# Designing a minibinder for a YdcF family protein

A phenylalanine sits on a loop of our target, a YdcF family protein from Propionibacteriaceae, beside a helix carrying alanines and an arginine. A 72-residue helical minibinder is modelled against this patch. Every structure and binding verdict here comes from prediction, and none from measurement.

Target: MPSSASPEAAKRNRPCARSGAIGTLGFGALSLAAVAGSVGFVRATAAGHLFSAETVPAAPVALVLGALVFPDGTPSPFLAARLDLARSLWAAGKVTTILVSGDSLAPEYNEPDAMRHYLIASGVPAEQVLVDDAGLDTYQSCAQALRHFGVSELIVVTQSYHLPRAVATCLRLGIRATGVGDDTARQFTAAWRRCAIRDQIACVKTVIDLLTDHRRWPPRLHRMRPPKPERSPRKARRR

Starting binder: MSREKIIEEIKESMLELNESQNDPKLEEKYLEKFREYREDLKNLSEEDWEELEGAAKFAGQEEFFEKVKALR

In silico complex, binder last:
Amino acid sequence: MPSSASPEAAKRNRPCARSGAIGTLGFGALSLAAVAGSVGFVRATAAGHLFSAETVPAAPVALVLGALVFPDGTPSPFLAARLDLARSLWAAGKVTTILVSGDSLAPEYNEPDAMRHYLIASGVPAEQVLVDDAGLDTYQSCAQALRHFGVSELIVVTQSYHLPRAVATCLRLGIRATGVGDDTARQFTAAWRRCAIRDQIACVKTVIDLLTDHRRWPPRLHRMRPPKPERSPRKARRR
Amino acid sequence: MSREKIIEEIKESMLELNESQNDPKLEEKYLEKFREYREDLKNLSEEDWEELEGAAKFAGQEEFFEKVKALR
């Protein structure tokens, strides 16, 4: 049967080519298993901690996770929806303080400062809004809340596709966390789907962050971290 | 183009216009694209247009939305 092999000869002469094909399929299956296992862990950890805005138990703090802020300081619609949800929790007496957490890789376009401005313009007293400018990712935002701000009980506010991962991260770091998710951005079905898929993959990173050096938190506040390529100040602030 | 796809494309254009801060070249590109799909726009139901209006308000793209409606 063979053989097809023609040039065949290269295909037939290389056990590595056959091993490479098997290795590629094996790598793909292992990657899918890692994602599925990580998603399962995240969802199981967050189970029972996710609420509607109406049913969430009161807590001292709402933690609002950052997202895109445009160059003019305007929160993207997805970020504005998170901020509106946090304001509604505050207005309903579910929290007394809002902690906004985001990336401040460029002083001129600071994500958490823009988030704070938005909340103040929406009627939240300035002294009730705290800023974490070292929230480089979900792990850092949760770790900063506990270890820098001393917040041990909070409601996490983000889009619903992200909420299980954010809540699970806070819980595993020792925070008494619940979550309330924004669903108003779901009306942008294609964008929502892309973000939800990206979030499933990010569960692998979350598990790694929780199992590695991040479990033994060293003080990393304001330590230099290179900008992530996609959030580079040069790219985000170029006009 | 299917009804679901044209609705999706209109919503995606709103988000891209936001990210570009209403770049006039990008706006015209999308209006020209949707002009080619005028018959598909006419086939959208009243509920579809209400859905798109809500998306436009959410995205701060009401002015662009009115231009898309006018293509019908």

That phenylalanine is the target's Phe188. Each step mutates the binder and compares it with the parent, the best design so far. Mutations carry forward only when they improve on the parent.

## Helices 1 and 3 against the target's loops

Step 1 changes Asn18 to Ala and Ala55 to Val. Asn18, in helix 1, rests on target Phe70; Ala55, in helix 3, touches target Phe188 and hydrogen-bonds through its backbone to Gln187. Does this variant bind less well than the parent?

Prediction: Yes, less well. Both new residues keep their partners, but that hydrogen bond goes, and binder Phe58 leaves target Thr184. Valine may crowd helix 3, though losing asparagine could also matter.

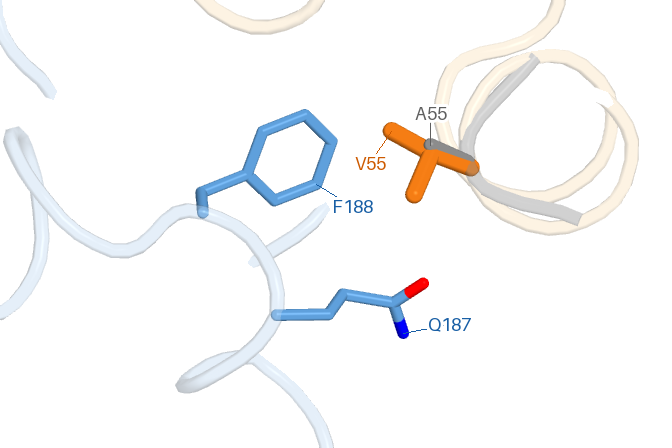
Ala55 to Val beside target Gln187 and Phe188, with the old side chain gray, the new one orange and target residues blue. Each close-up shows one of several predicted models, with close polar atoms joined by dashes; the text goes by what most predictions agree on, which may be fewer bonds.

Step 2 changes Leu15 to Phe and Ala55 to Ile, both at positions touching target Phe188. Is that likely to hurt the interaction?

Prediction: Yes, badly. No reliable pose emerges. Two larger side chains may leave too little room for the target's ring.

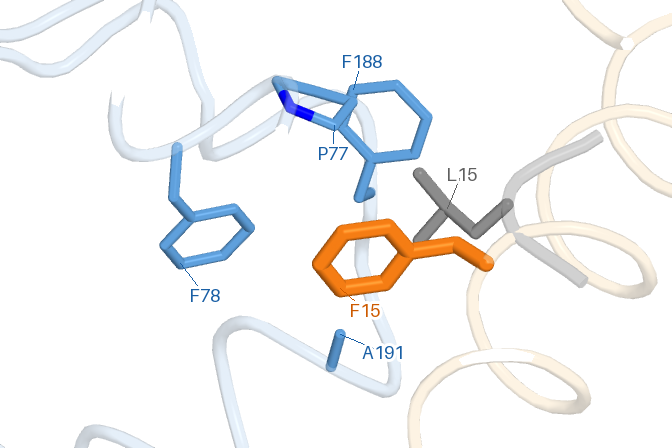
Leu15 to Phe with target Pro77, Phe78 and Phe188.

Step 3 changes Gln21 to Leu and Ala59 to Thr. Gln21, on a loop, touches target Pro71 and hydrogen-bonds to Asp72; Ala59, in helix 3, meets target Phe188. Does this reduce binding?

Prediction: No, binding roughly holds, and the parent stays. Leu21 lies against target Phe70 and Asp72, while Thr59 adds Pro77. New packing may offset the hydrogen bonds lost from binder positions 21 and 55.

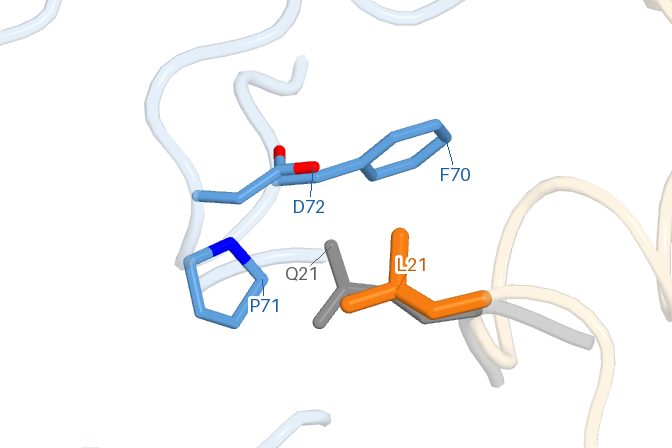
Gln21 to Leu near target Phe70, Pro71 and Asp72.

## Helix 1 and the target's arginines

Step 4 changes Glu12 to Lys and Asn18, the neighbor of target Phe70, to Glu. Glu12 touches target Ala190, hydrogen-bonds to the Ala191 backbone and forms a salt bridge with Arg194. Beneficial, detrimental or neutral?

Prediction: Strongly detrimental, with no trustworthy placement. Lysine probably repels Arg194, and a charge beside Phe70 may add to the cost.

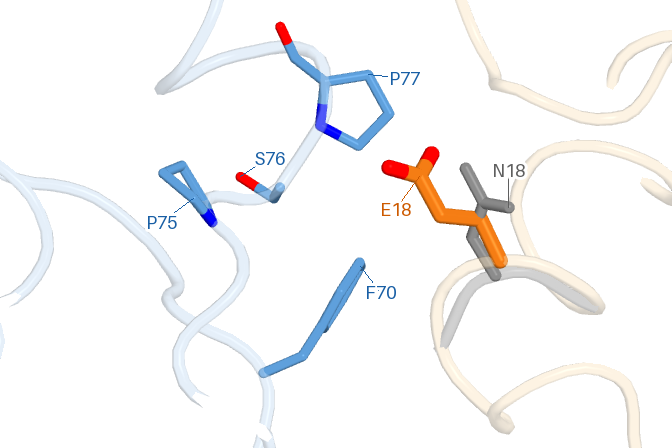
Asn18 to Glu near target Phe70 and Pro77.

Step 5 changes Glu12, the partner of target Arg194, to Arg, and Ala55, beside target Phe188, to Gly. True or false: this variant binds less tightly?

Prediction: True, far less tightly, and its position is uncertain. Positive charge again faces Arg194, while glycine removes a packing methyl group and may loosen helix 3.

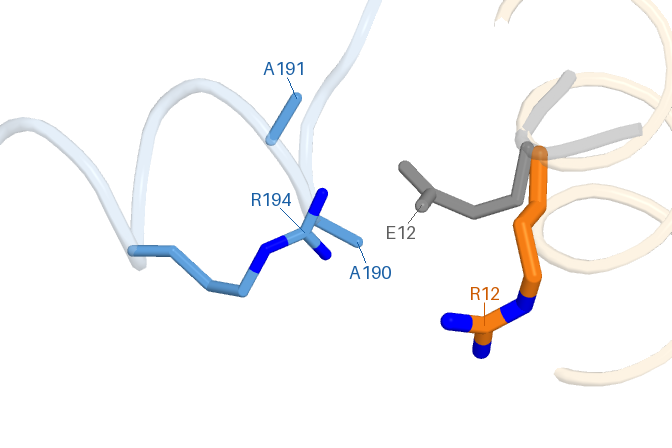
Glu12 to Arg facing target Ala190, Ala191 and Arg194.

Step 6 changes Glu8 to Leu and Leu15 to Phe. Glu8 touches target Ala190 and pairs with Arg193; Leu15 lies on target Phe188. Should we expect binding to stay intact or change?

Prediction: It changes, much for the worse, leaving no dependable pose. Both variants with Phe15 fare poorly, suggesting excess bulk, but Leu8 also gives up a polar contact.

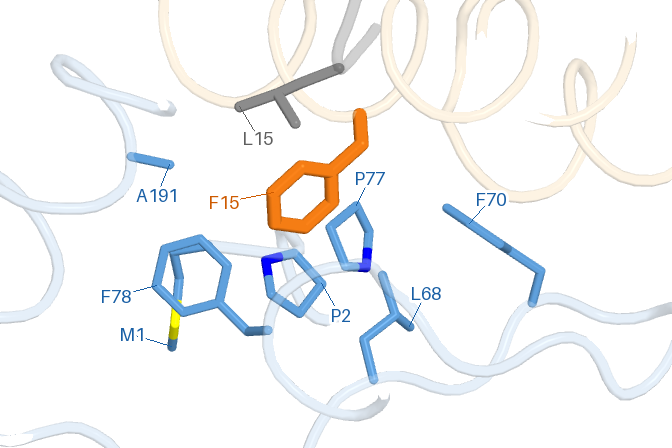
Leu15 to Phe near target Pro77, Phe78 and Ala191.

## Around Phe188 and the helix beside it

Step 7 changes Phe58 to Gln and Ala59 to Pro. Both touch target Phe188, and Phe58 also spans Pro77, Ala81, Thr184, Ala185 and Gln187. Does this variant bind less well?

Prediction: Yes, far less well; it cannot be placed with confidence. Glutamine probably covers this largely nonpolar surface poorly, and proline may distort the helix.

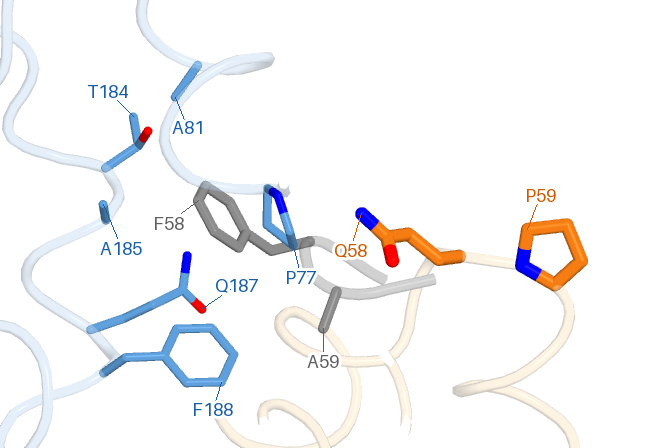
Phe58 to Gln and Ala59 to Pro against target Pro77, Ala81 and Phe188.

Step 8 changes Glu12, which reaches target Ala190, Ala191 and Arg194, to Asp. It also changes Glu62, in helix 4 with no lasting target contact, to Pro. Is this likely to hurt?

Prediction: No, it should help, and this becomes the parent. Asp12 keeps Ala190 and Arg194 but releases Ala191. Binder Glu8 gains a hydrogen bond to target Thr189, Leu15 reaches Phe78 and Asn18 reaches Pro77, while helix 3 loses contacts with Gln187. The shorter acid may seat helix 1 better, or proline may reshape the binder; we cannot separate them.

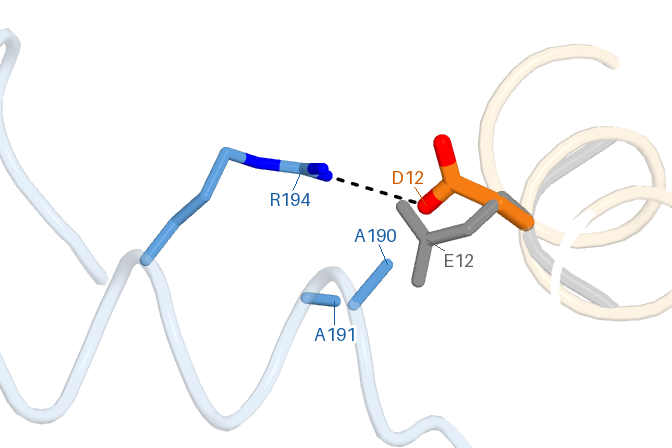
Glu12 to Asp beside target Ala190, Ala191 and Arg194.

Step 9 changes only Ala59, on target Phe188, to Val. Does that reduce binding?

Prediction: Yes, it does. Val59 adds target Pro77, but binder Glu8 loses Thr189 and Ala190, and Lys11 loses its hydrogen bond to the Gln187 backbone. Valine may nudge helix 1 away. Similarly sized threonine passed in step 3, in different company, so bulk may not be the whole explanation.

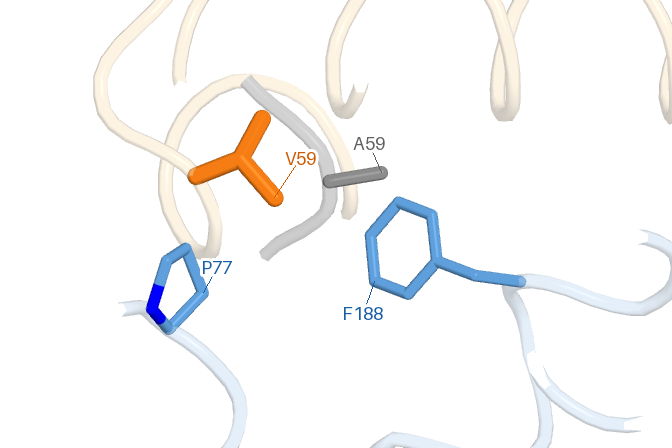
Ala59 to Val with target Pro77 and Phe188.

## Along the face of helix 1

Step 10 changes Lys11 to Leu and Glu19 to Tyr. Lys11 lies on target Phe188 and hydrogen-bonds to the Gln187 backbone; Glu19 touches target Leu68. Which label fits: beneficial, detrimental or neutral?

Prediction: Severely detrimental, without a credible pose. Leucine's side chain cannot hydrogen-bond as lysine's does, and tyrosine may be too large.

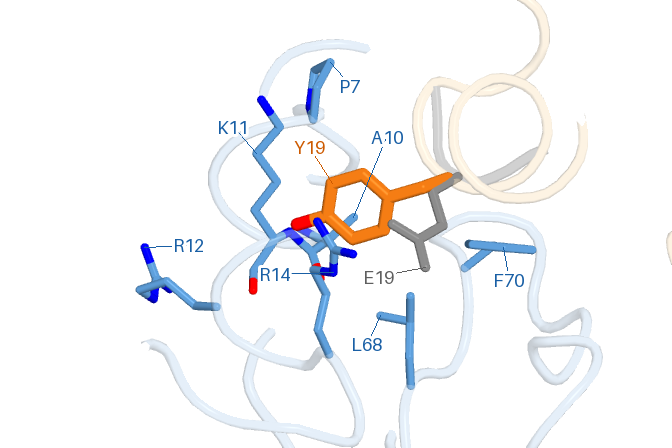
Glu19 to Tyr near target Arg14, Leu68 and Phe70.

Step 11 changes only Asp12, which touches target Ala190 and pairs with Arg194, to Thr. True or false: binding weakens?

Prediction: True, and greatly. Thr12 merely grazes Ala190, the binder shifts, and its Leu15 loses target Phe78. Threonine branches close to the backbone and probably cannot reach a polar partner to replace the salt bridge.

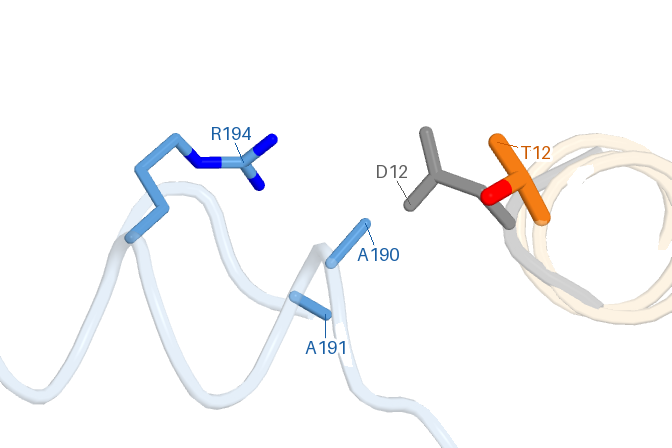
Asp12 to Thr with target Ala190, Ala191 and Arg194.

Step 12 changes Leu15 to Gln and Phe58 to Ile. Both touch target Pro77 and Phe188; Leu15 also meets Phe78, and Phe58 covers Ala81, Thr184 and Ala185. Should we expect binding to remain intact?

Prediction: No, it worsens sharply, and no convincing complex forms. A polar amide among rings and the loss of a broad aromatic face could each be responsible.

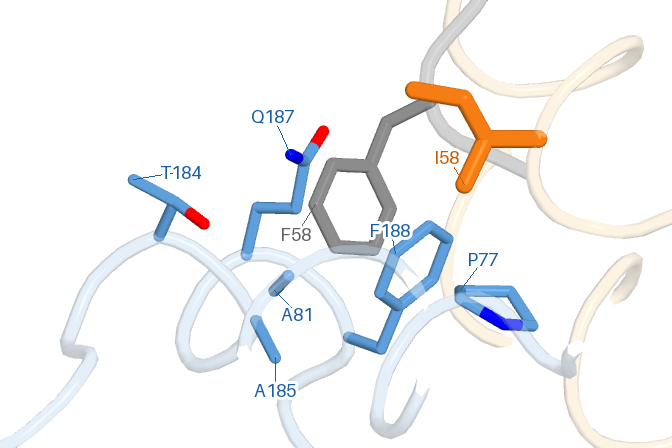
Phe58 to Ile among target Pro77, Ala81, Ala185 and Phe188.

Step 13 changes Lys11, on target Gln187 and Phe188, to Ser, and Glu19, on target Leu68, to Gly. Does this variant bind less well?

Prediction: Yes, much less well, with its placement in doubt. Serine probably lacks lysine's reach, and glycine may destabilize helix 1.

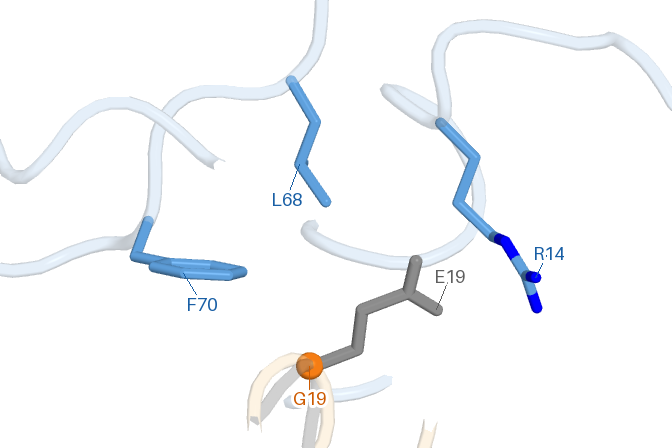
Glu19 to Gly near target Arg14, Leu68 and Phe70.

Step 14 changes Leu15, on target Pro77, Phe78 and Phe188, to Ala, and Glu19, on target Leu68, to Pro. Is the interaction likely to suffer?

Prediction: Yes, heavily. Ala15 retains only Phe188, Pro19 meets target Phe70 and Thr74, and binder Lys11 loses Gln187 and Phe188. Alanine likely underfills the space, while proline may bend the helix.

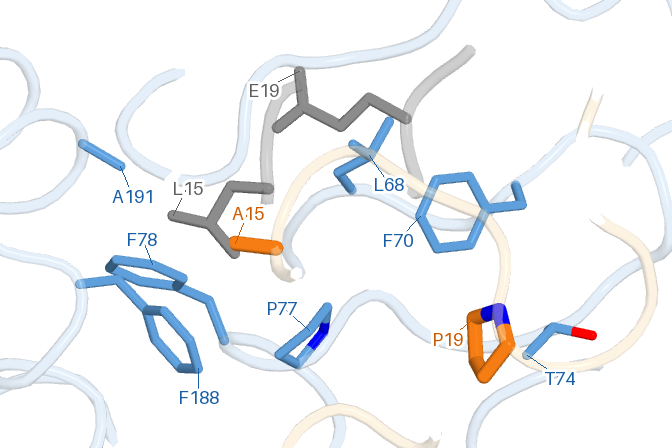
Leu15 to Ala and Glu19 to Pro with target Phe70, Phe78 and Phe188.

## The flanks of the site

Step 15 changes Asp12, on target Ala190 and Arg194, to Asn, and Gly60, a loop residue without a stable target contact, to His. Does this reduce binding?

Prediction: No, binding is about the same, so neither mutation is kept. Asn12 hydrogen-bonds to target Thr189 and the backbone of Thr189 and Ala190, while His60 brushes Thr74 and Pro75. The new bonds may balance the salt bridges lost from binder positions 8 and 12.

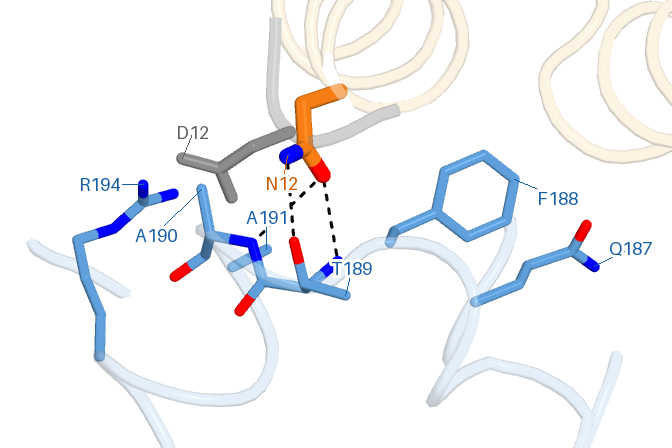
Asp12 to Asn near target Thr189, Ala190 and Arg194.

Step 16 changes Glu19, on target Leu68, to Leu, and Tyr37, in helix 2 with no regular target contact, to Leu. Is that beneficial, detrimental or neutral?

Prediction: Beneficial, and both mutations join the parent. Leu19 rests on target Phe70, plausibly a good match for a nonpolar, helix-friendly residue. Leu37 makes no steady contact but could help through the fold, so the credit is unresolved.

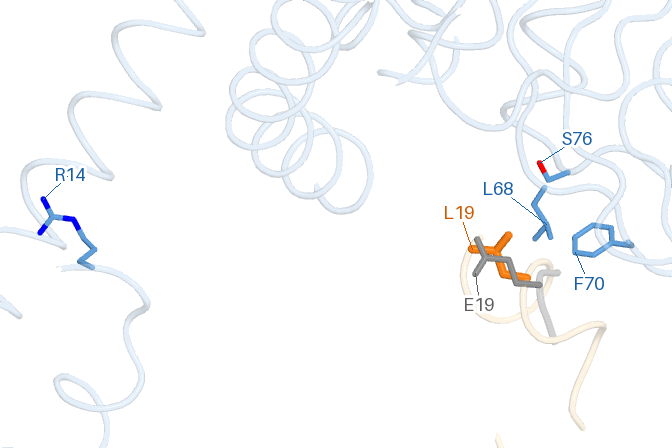
Glu19 to Leu beside target Leu68 and Phe70.

Step 17 changes Asp12, on target Ala190 and Arg194, to Val, and Asn18, on target Phe70 and Pro77, to Trp. True or false: this variant binds less tightly?

Prediction: True, by a wide margin, with no settled pose. Valine branches like threonine and offers no polar group, and tryptophan may not fit.

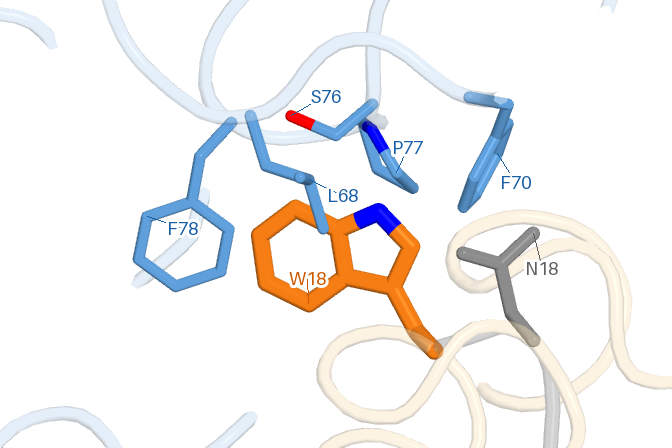
Asn18 to Trp among target Phe70, Pro77 and Phe78.

Step 18 changes only Asp12, still on target Ala190 and Arg194, to Asn. Should we expect binding to stay intact or change?

Prediction: It changes for the better, and Asn12 is kept. The hydrogen bonds to target Thr189 and the Thr189 and Ala190 backbone return. Binder Glu8 trades Ala190 and Arg193 for packing on Thr189, and Lys11 settles against Gln187. The amide, able to donate and accept hydrogen bonds, apparently more than repays the lost salt bridges. In step 15, His60 or the different parent may have masked this gain.

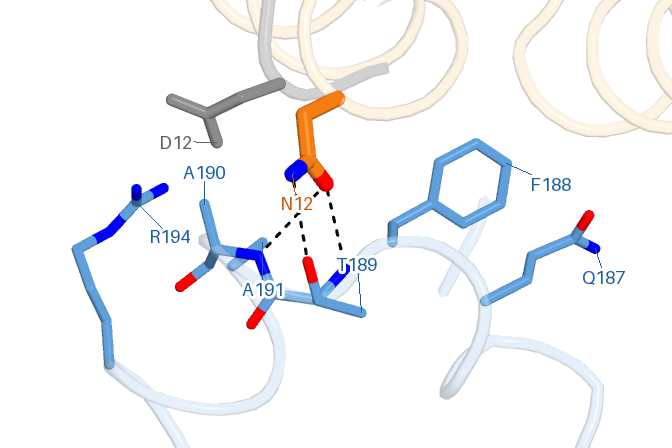
Asp12 to Asn with target Thr189, Ala190 and Arg194.

## The interface as a whole

The best design comes from step 18 and carries Glu12 to Asn, Glu19 to Leu, Tyr37 to Leu and Glu62 to Pro. It is predicted to bind far better than the start, with a confidently modelled interface. Binder Glu16 now pairs with target Arg194, while Leu19 no longer shows a steady contact.

Final binder: MSREKIIEEIKNSMLELNLSQNDPKLEEKYLEKFRELREDLKNLSEEDWEELEGAAKFAGQPEFFEKVKALR

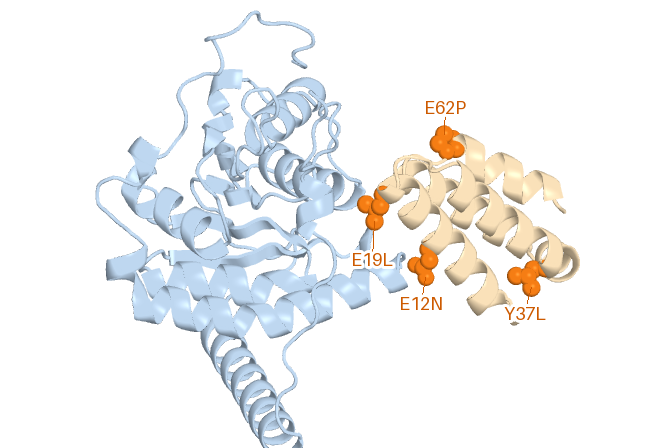
The final complex, with the target pale blue, the binder pale orange and side chains differing from the start as orange spheres.

The predictions favor a snug nonpolar cradle for target Phe188 and Pro77, built from binder Leu15 and Phe58, with small alanines at 55 and 59. Beside it they favor polar contacts: long Lys11 reaching target Gln187, Glu8 on Thr189, and above all a short amide at 12, bonding to Thr189 and the neighboring backbone. Binder Asn18 and Gln21 cover target Phe70.

They disfavor threonine at binder position 12 and valine at 59, each tested alone. On the weaker evidence of paired mutations, they also disfavor positive charge or valine at 12, replacing Lys11, Leu15, Asn18 or Phe58, enlarging Ala55, and putting glycine or proline within the contacting helices.